# Substitutions in a minibinder against SarZ

The target was the bacterial HTH-type transcriptional regulator SarZ: MVNGGYKNDLNLDEKVMMAVVRLAEFFKKNSANIFKNYGLTFPQYNVLRVLDSSENRQNTISNVGKIMLVSGANMTGIAKRLEKNGFLLRKSDPRDERVTLLKITPKGREQLKNISSEKDANIARYLEHFSDEQKKEVLALLRSVIRETDLY

The starting design was an 89-residue minibinder: MTFKEVIKKYILYDPEHAQELAKEFEKAVKESNASEEDKERLLRALQLLKHAPDFLSVGGDSSEYVERVLSAIRKAIVDTLRVVFGGSQ

Predicted complex (target, then binder):
């Protein structure tokens, strides 16, 4: 008989949700390992992304921090680490010496490319044997659930 | 469309459209009658929207940071709509 008035689908619902939870845990850990393998923390990676998309591939340390919602103290530490590894250059703004400019280097841009390529390949590896139609069906189902939540 | 639906649509469902939305709002802000100070503040906030897919990607920061980013995006959208369609200084 159909499951409308009975709890005989409770185990199936739980199995679906536990699969989602396990996959989320796996992909979070897997992504963190990618950054670790390239010697970057997630905030360091994001600083480089902001600089790469900035005009002349540079920006003030203050603006980057405001964009990322990261404190000035944390930004100074991040920038020093990235500079030590050759991923960006720090210099004073010639128009105002109190302003620090950050510019992404070619080495930093190559690091972004390497991480992006590995992230794409890693995701594709786990989804490669599904058709686009299957992926669209799963995506639609997941979006339908998200729509009914108070997630954000 | 509610703000929750906007956030879900552009940040969670179609993150590649966050850049397109940010560009549209940036254009509207630049063409508005807002003060130069307000324009500069809003344009900076819209850079956050532009980078949201990166800031919220899997393997990123804590759920607390994610919530701060989403809240800041909502505020950026609301403030931009107020400047473009709402009151002046």
């Amino acid at each position: 008989m159909v499951n409308g008035g009975y709890k005989n689908d409770l185990n199936l619902d739980e199995k679906v949700m536990m699969a989602v939870v396990r996959l989320a845990e796996f992909f979070k850990k897997n992504s963190a390992n990618i950054f670790k393998n390239y010697g970057l923390t997630f905030p360091q990676y994001n600083v480089l992304r902001v600089l790469d998309s900035s005009e002349n591939r540079q920006n003030t340390i203050s603006n980057v921090g405001k964009i990322m919602l990261v404190s000035g103290a944390n930004m100074t530490g991040i920038a020093k680490r990235l500079e030590k590894n050759g991923f960006l250059l720090r210099k004073s703004d010639p128009r105002d010496e109190r302003v620090t400019l950050l510019k992404i280097t070619p080495k930093g841009r190559e690091q972004l490319k390497n991480i992006s390529s590995e992230k794409d390949a890693n995701i594709a590896r786990y989804l490669e044997h599904f058709s686009d139609e299957q992926k669209k069906e799963v995506l639609a189902l997941l979006r339908s659930v998200i729509r009914e939540t108070d997630l954000y | 469309m509610t703000f929750k639906e906007v956030i879900k649509k552009y940040i969670l469902y179609d993150p590649e459209h966050a850049q397109e939305l940010a560009k549209e709002f940036e254009k509207a802000v630049k063409e508005s009658n807002a003060s130069e100070e307000d324009k500069e503040r809003l344009l900076r906030a819209l850079q956050l929207l532009k980078h949201a897919p990166d800031f919220l990607s899997v393997g990123g920061d804590s759920s607390e940071y994610v919530e701060r980013v989403l809240s800041a995006i909502r505020k950026a959208i609301v403030d931009t709509l107020r400047v473009v369609f709402g009151g002046s200084q």

The site on SarZ had two main regions. In one, binder helices 3 and 4 met the hydrophobic target residues Val50, Ile67, Met68 and Leu69, along with the polar Asn46, Arg49, Asn63 and Lys66. In the other, binder helix 1, the loop after it and part of helix 4 met the target's C-terminal stretch, from Arg143 to Tyr152.

All structures and binding outcomes here were predicted by computer, and none was measured. Each step was applied to the baseline, meaning the best design up to that point, and compared with it.

## 1. Arg68Val

When Arg68Val was applied to the binder, predicted binding fell sharply. In helix 4, Arg68 had rested against target Leu69 and hydrogen-bonded to its backbone. The variant could not be placed reliably on the target. Valine lacks both the reach and the hydrogen-bond donors of arginine, which may explain the loss. The starting design remained the baseline.

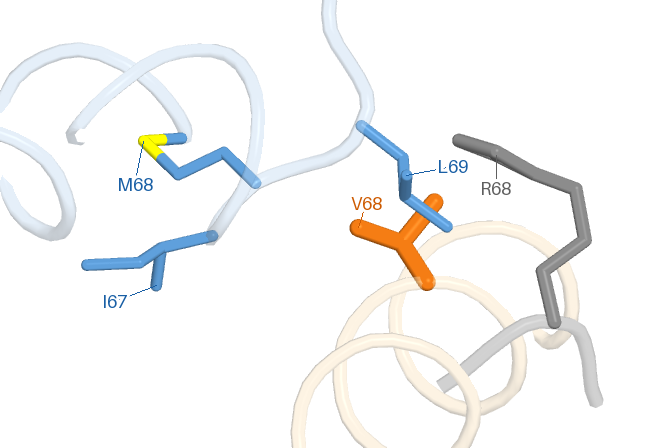
Arg68Val near target Ile67, Met68 and Leu69, with the old side chain in gray, the new one in orange and target residues in blue. These views use one predicted model apiece and draw its polar contacts as dashes; some don't hold up in repeat predictions, and the text doesn't count them.

## 2. Phe55Trp

Our model suggested that Phe55Trp severely hindered recognition of the target. Phe55, in helix 3, had nestled among target Asn46, Val50, Ile67 and Met68. With tryptophan, no dependable binding arrangement emerged, possibly because this largely hydrophobic pocket had no room for a larger ring system. Phe55 was kept.

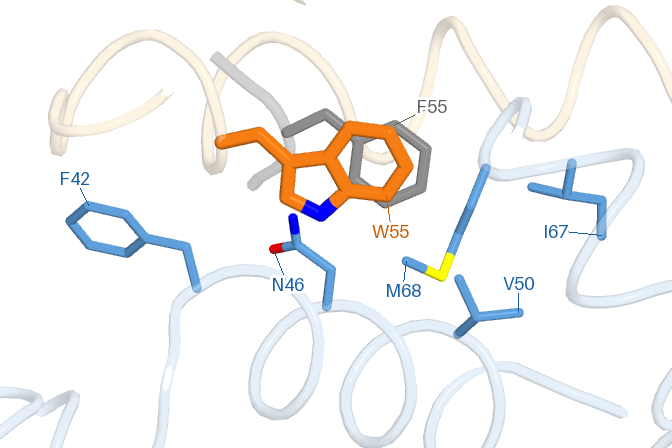
Phe55Trp with target Phe42, Asn46, Val50, Ile67 and Met68.

## 3. Tyr13Arg and Val58Ala

Under Tyr13Arg and Val58Ala, both in loops, computed affinity moved far downward. Tyr13 had lain against target Arg143 and Ile146 and formed hydrogen bonds with Arg143 and Arg147, while Val58 had contacted target Lys28 and Ser31. The variant's placement was uncertain. Repulsion between arginines or lost packing at position 58 could have contributed, but the effects were not separated. Neither substitution was retained.

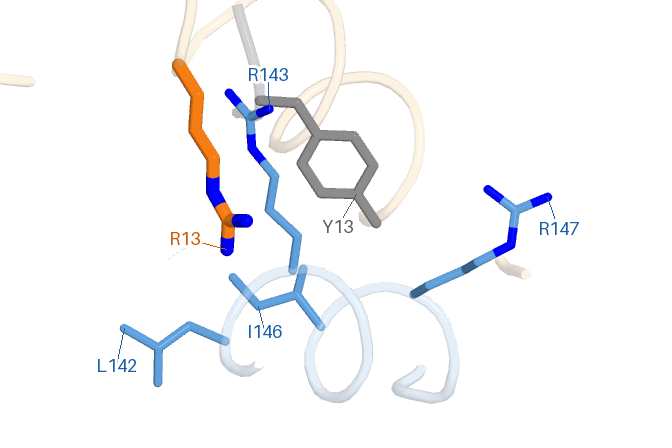
Tyr13Arg overlaid on the earlier design's pose, with target Leu142, Arg143, Ile146 and Arg147.

## 4. Tyr13Asp and Val29Ala

When Tyr13Asp and Val29Ala were applied, predicted binding dropped steeply. No convincing complex was obtained. Val29, in helix 2, had made no lasting target contact, though it might have supported the binder's fold. Both charges had now fared badly at position 13, hinting that the aromatic ring mattered, but each came with a second substitution. The baseline was unchanged.

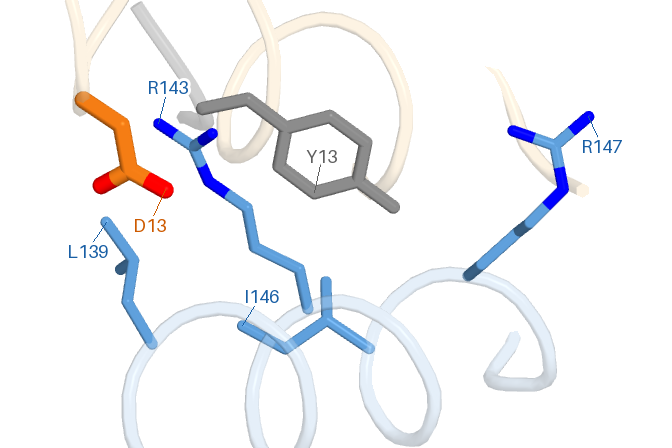
Tyr13Asp overlaid on the earlier design's pose, with target Leu139, Arg143, Ile146 and Arg147.

## 5. Ile7Gln and Arg44Gln

Our model suggested that Ile7Gln and Arg44Gln together enhanced recognition of the target. In helix 3, Arg44 had held its positive charge close to target Lys66. The neutral Gln44 still touched Lys66 and hydrogen-bonded to target Asn63. In helix 1, Gln7 settled against target Tyr152, which Ile7 had only grazed.

Binder Phe3 and Tyr10 also engaged Tyr152, although Leu48 loosened from target Leu69 and His51 lost its hydrogen bond to target Ser53. Relief of charge repulsion and a closer fit to the target's tail were both plausible causes. The pair entered the baseline.

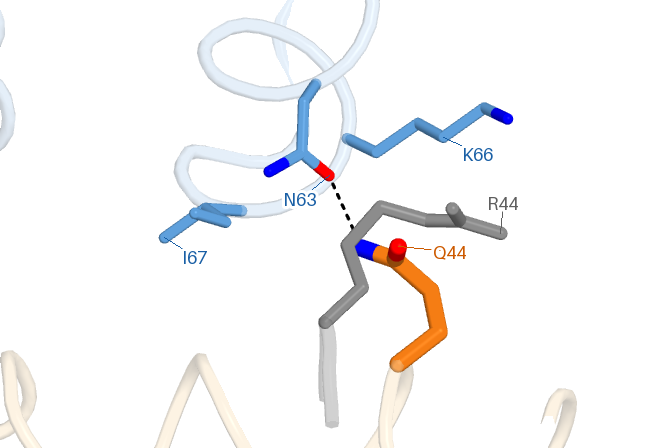
Arg44Gln with target Asn63, Lys66 and Ile67.

## 6. Val69Met

Under Val69Met, modelled affinity moved downward. Binder Val69, in helix 4, had only brushed target Leu69. Methionine packed against that leucine, but binder Ile77 lost contact with target Tyr152. The longer side chain may have nudged the helix, trading one contact for another. Valine stayed.

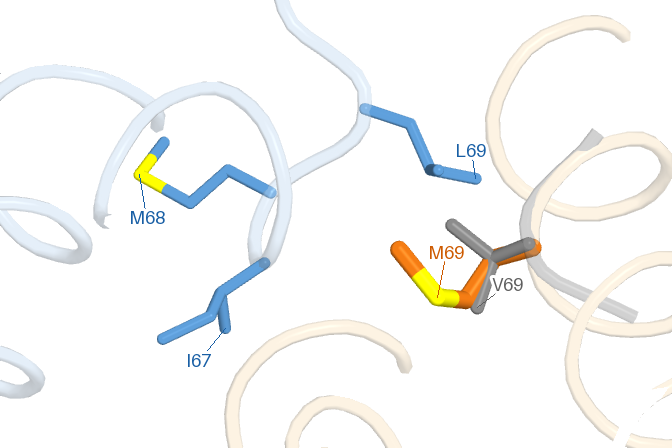
Binder Val69Met beside target Ile67, Met68 and Leu69.

## 7. Asp54Pro

When Asp54Pro was applied, predicted binding went down by a wide margin. Asp54, in helix 3, had formed a salt bridge with target Arg49, whereas proline only touched it. Binder Phe55 also parted from target Ile67, and binder Gln7 and Tyr10 lost their contacts with target Tyr152. Both the missing charge and proline's tendency to distort helices probably contributed. The substitution was dropped.

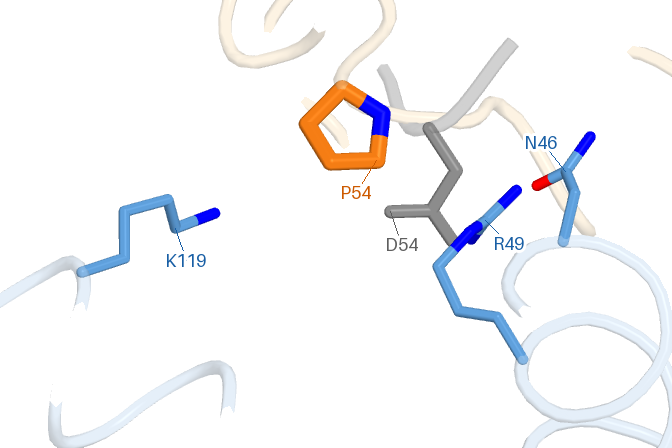
Asp54Pro with target Asn46, Arg49 and Lys119.

## 8. Leu48Ile

Our model suggested that Leu48Ile improved recognition of the target. Leu48, in helix 3, had been in only marginal contact with target Ile67 and Leu69. Isoleucine packed against Leu69, although binder Ser57 lost contact with target Phe42. Since the two side chains are isomers, the gain probably came from shape. Ile48 was carried forward.

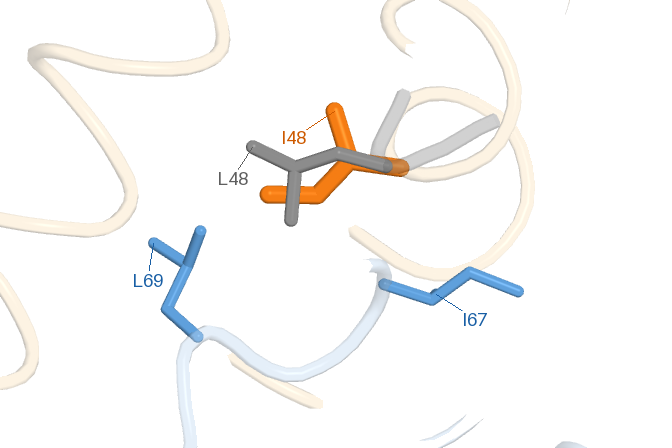
Leu48Ile with target Ile67 and Leu69.

## 9. Phe55Trp and Ile77Asn

Under Phe55Trp and Ile77Asn, computed affinity moved sharply downward. The variant had no trustworthy position on the target. Asparagine put a polar group in helix 4 where Ile77 had leaned on target Tyr152. However, Phe55Trp had already caused a large loss alone, so the effect of Ile77Asn could not be judged. Both were discarded.

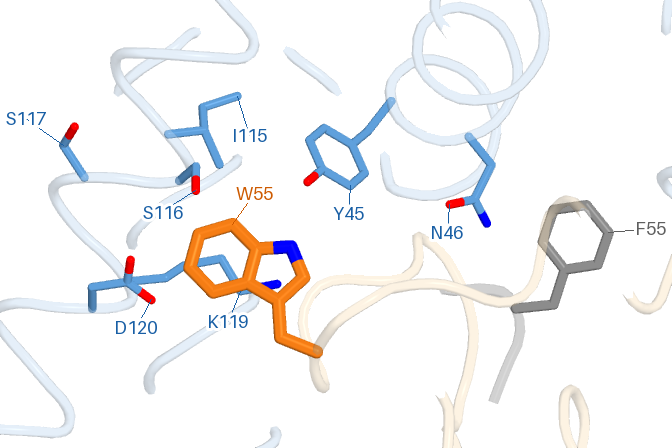
Phe55Trp overlaid on the earlier design's pose, with target residues including Tyr45, Asn46 and Lys119.

## 10. Gln47Asp

When Gln47Asp was applied, predicted binding went down. Gln47, in helix 3, had hydrogen-bonded to target Asn63 and rested on target Ile67. Aspartate kept only the Ile67 contact, perhaps because it is shorter and its side chain cannot donate a hydrogen bond. Binder Ile48, Phe55 and Val58 also lost packing, which gains at Tyr13 and His51 apparently did not offset. Gln47 remained.

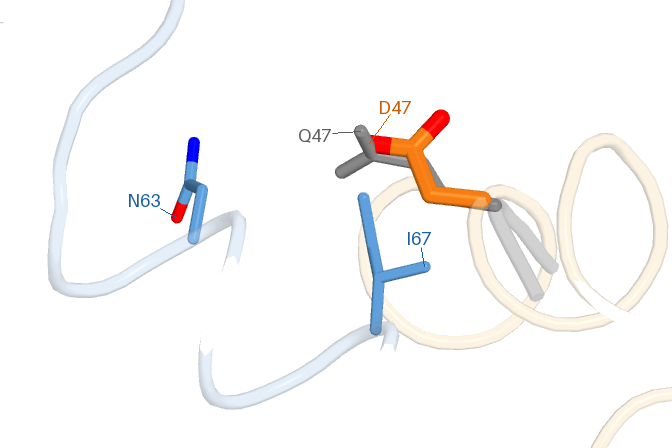
Gln47Asp with target Asn63 and Ile67.

## 11. Ile48Leu and Asp61Ser

Our model suggested that Ile48Leu and Asp61Ser together had little effect on recognition. Returning to leucine gave up the packing against target Leu69. In the loop after helix 3, Asp61 had touched target Pro43, while Ser61 touched target Phe42, as did binder Ser57. Given step 8, a benefit from serine may have cancelled the cost of leucine. The baseline kept Ile48 and Asp61.

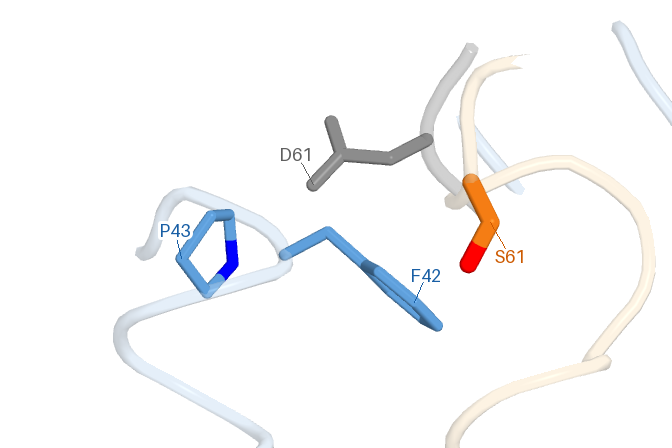
Asp61Ser with target Phe42 and Pro43.

## 12. Asp14Gly

Under Asp14Gly, expected affinity moved far downward. Asp14, in the loop after helix 1, had formed a salt bridge with target Arg143, and glycine made no persistent contact. Nearby binder residues Lys8, Ile11 and Tyr13 lost contacts with target Arg147, Arg143 and Leu151, respectively. Removing the charge pair and adding flexibility probably loosened the whole loop. Asp14 was retained.

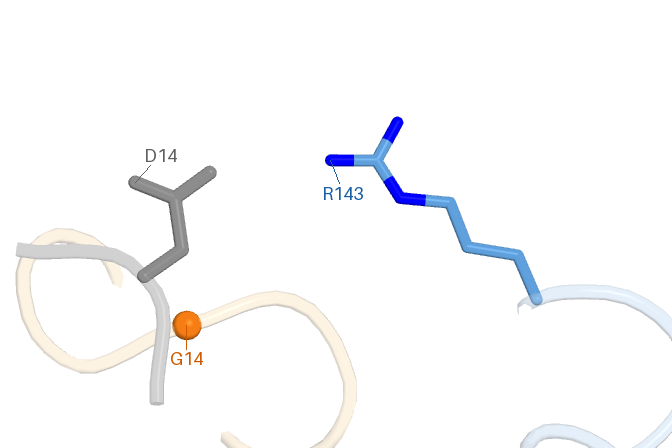
Asp14Gly with target Arg143.

## 13. Phe55Ser

When Phe55Ser was applied, predicted binding fell heavily. Serine hydrogen-bonded to target Asn46 but gave up the ring's contacts with target Val50, Ile67 and Met68. Binder Val58 also shifted from target Lys28 to Phe35. Together with the tryptophan result, this suggested a pocket that needed hydrophobic filling of about phenylalanine's size. The baseline stood.

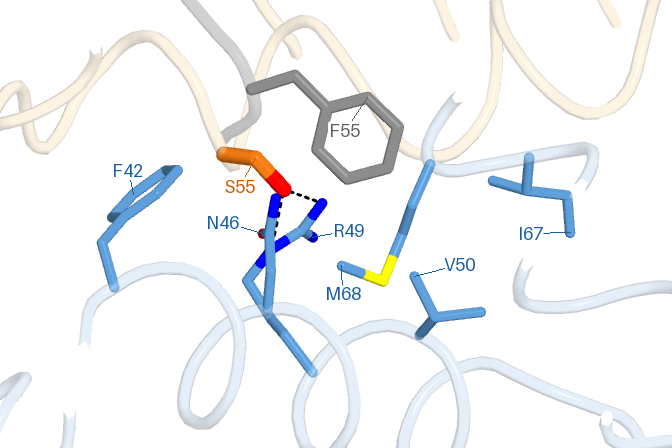
Phe55Ser with target Phe42, Asn46, Arg49, Val50, Ile67 and Met68.

## 14. Asp54Glu and Arg74Lys

Our model suggested that Asp54Glu and Arg74Lys hindered recognition of the target. Glu54 preserved the salt bridge with target Arg49. In helix 4, Lys74 scarcely reached target Tyr152, against which Arg74 had packed. Arginine's flat guanidinium group may suit an aromatic ring better, although a cost from the longer glutamate could not be excluded. Neither was adopted.

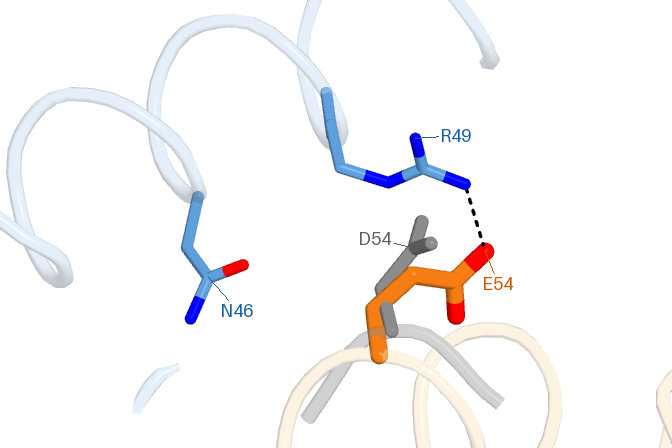
Asp54Glu with target Asn46 and Arg49.

## 15. Gly59Ala

Under Gly59Ala, modelled affinity hardly moved. This loop glycine had only skimmed target Lys28, Ser31 and Phe42, and alanine had no consistent partner, so there was probably little to lose. A new contact between binder Tyr13 and target Tyr152 brought no evident benefit. Gly59 stayed in the baseline.

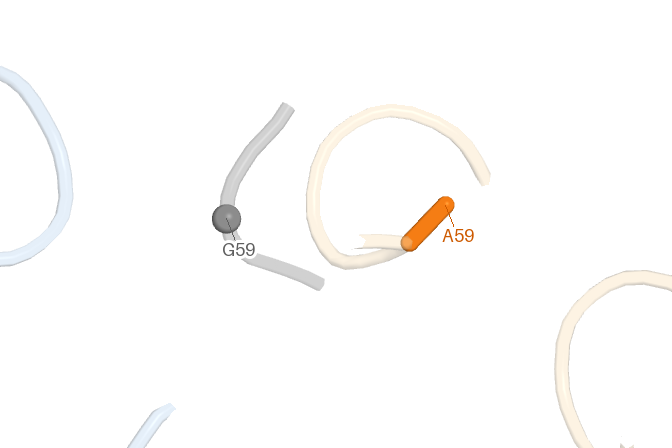
Gly59Ala with the old binder overlaid on the new pose and no target residue near enough to draw.

## 16. Asp61Gly

When Asp61Gly was applied, predicted binding went up. Glycine gave up the aspartate's contact with target Pro43 and only grazed target Phe42, so its own contacts did not explain the gain. Elsewhere, binder Ser57 packed against Phe42, Gln7 hydrogen-bonded to the backbone of target Thr149, and Lys8 packed against target Arg147. Removing the aspartate may have let the loop settle better, which would also fit the possible benefit of serine in step 11. Gly61 was kept.

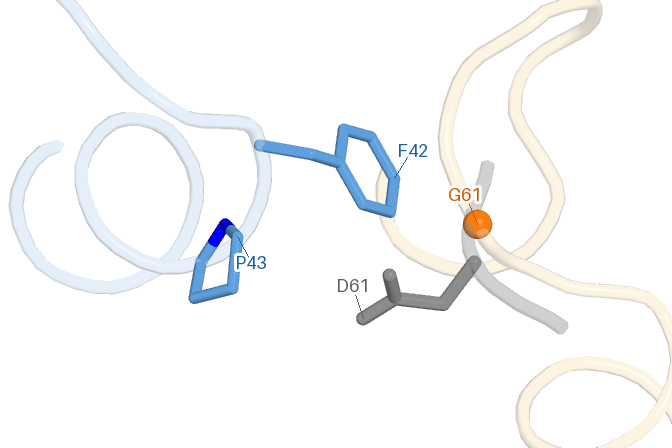
Asp61Gly with target Phe42 and Pro43.

## The final design

The best design carried Ile7Gln, Arg44Gln, Leu48Ile and Asp61Gly. Its predicted binding was far better than that of the start, and its interface was modelled with confidence.

Its sequence was: MTFKEVQKKYILYDPEHAQELAKEFEKAVKESNASEEDKERLLQALQILKHAPDFLSVGGGSSEYVERVLSAIRKAIVDTLRVVFGGSQ

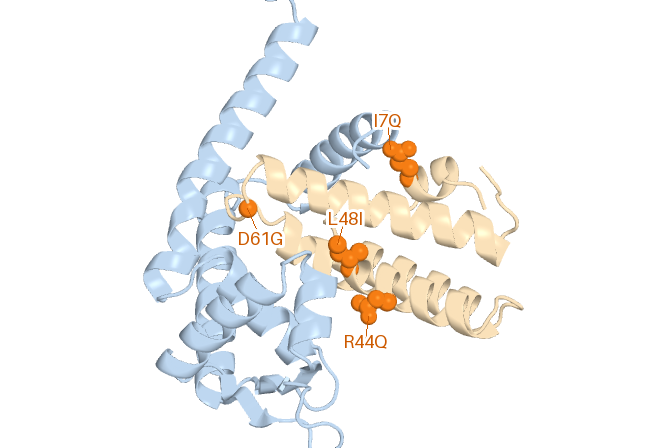
The final complex, with the target in pale blue, the binder in pale orange and side chains that differ from the start as orange spheres.

## What SarZ wants from a binder

The predictions favored phenylalanine at binder position 55, filling the pocket at target Val50, Ile67 and Met68. They also favored aspartates at 14 and 54, paired with target Arg143 and Arg49, and arginine at 68, reaching the backbone of target Leu69. Single substitutions at each of these positions caused large predicted losses.

Around these anchors, the preferred residues were isoleucine at 48 against target Leu69, glutamine at 47 beside target Ile67, and glycine in the loop at 61. Support for binder Gln7, Tyr13, Gln44 and Arg74 came only from paired substitutions. It pointed toward close contact with the target's C-terminal stretch, especially Tyr152, and a neutral polar side chain near target Asn63 and Lys66.

The predictions argued against enlarging or shrinking binder Phe55, breaking either salt bridge, placing proline at 54, shortening Gln47 or Arg68, and lengthening Val69 to methionine. More tentatively, they disfavored a positive charge beside target Lys66.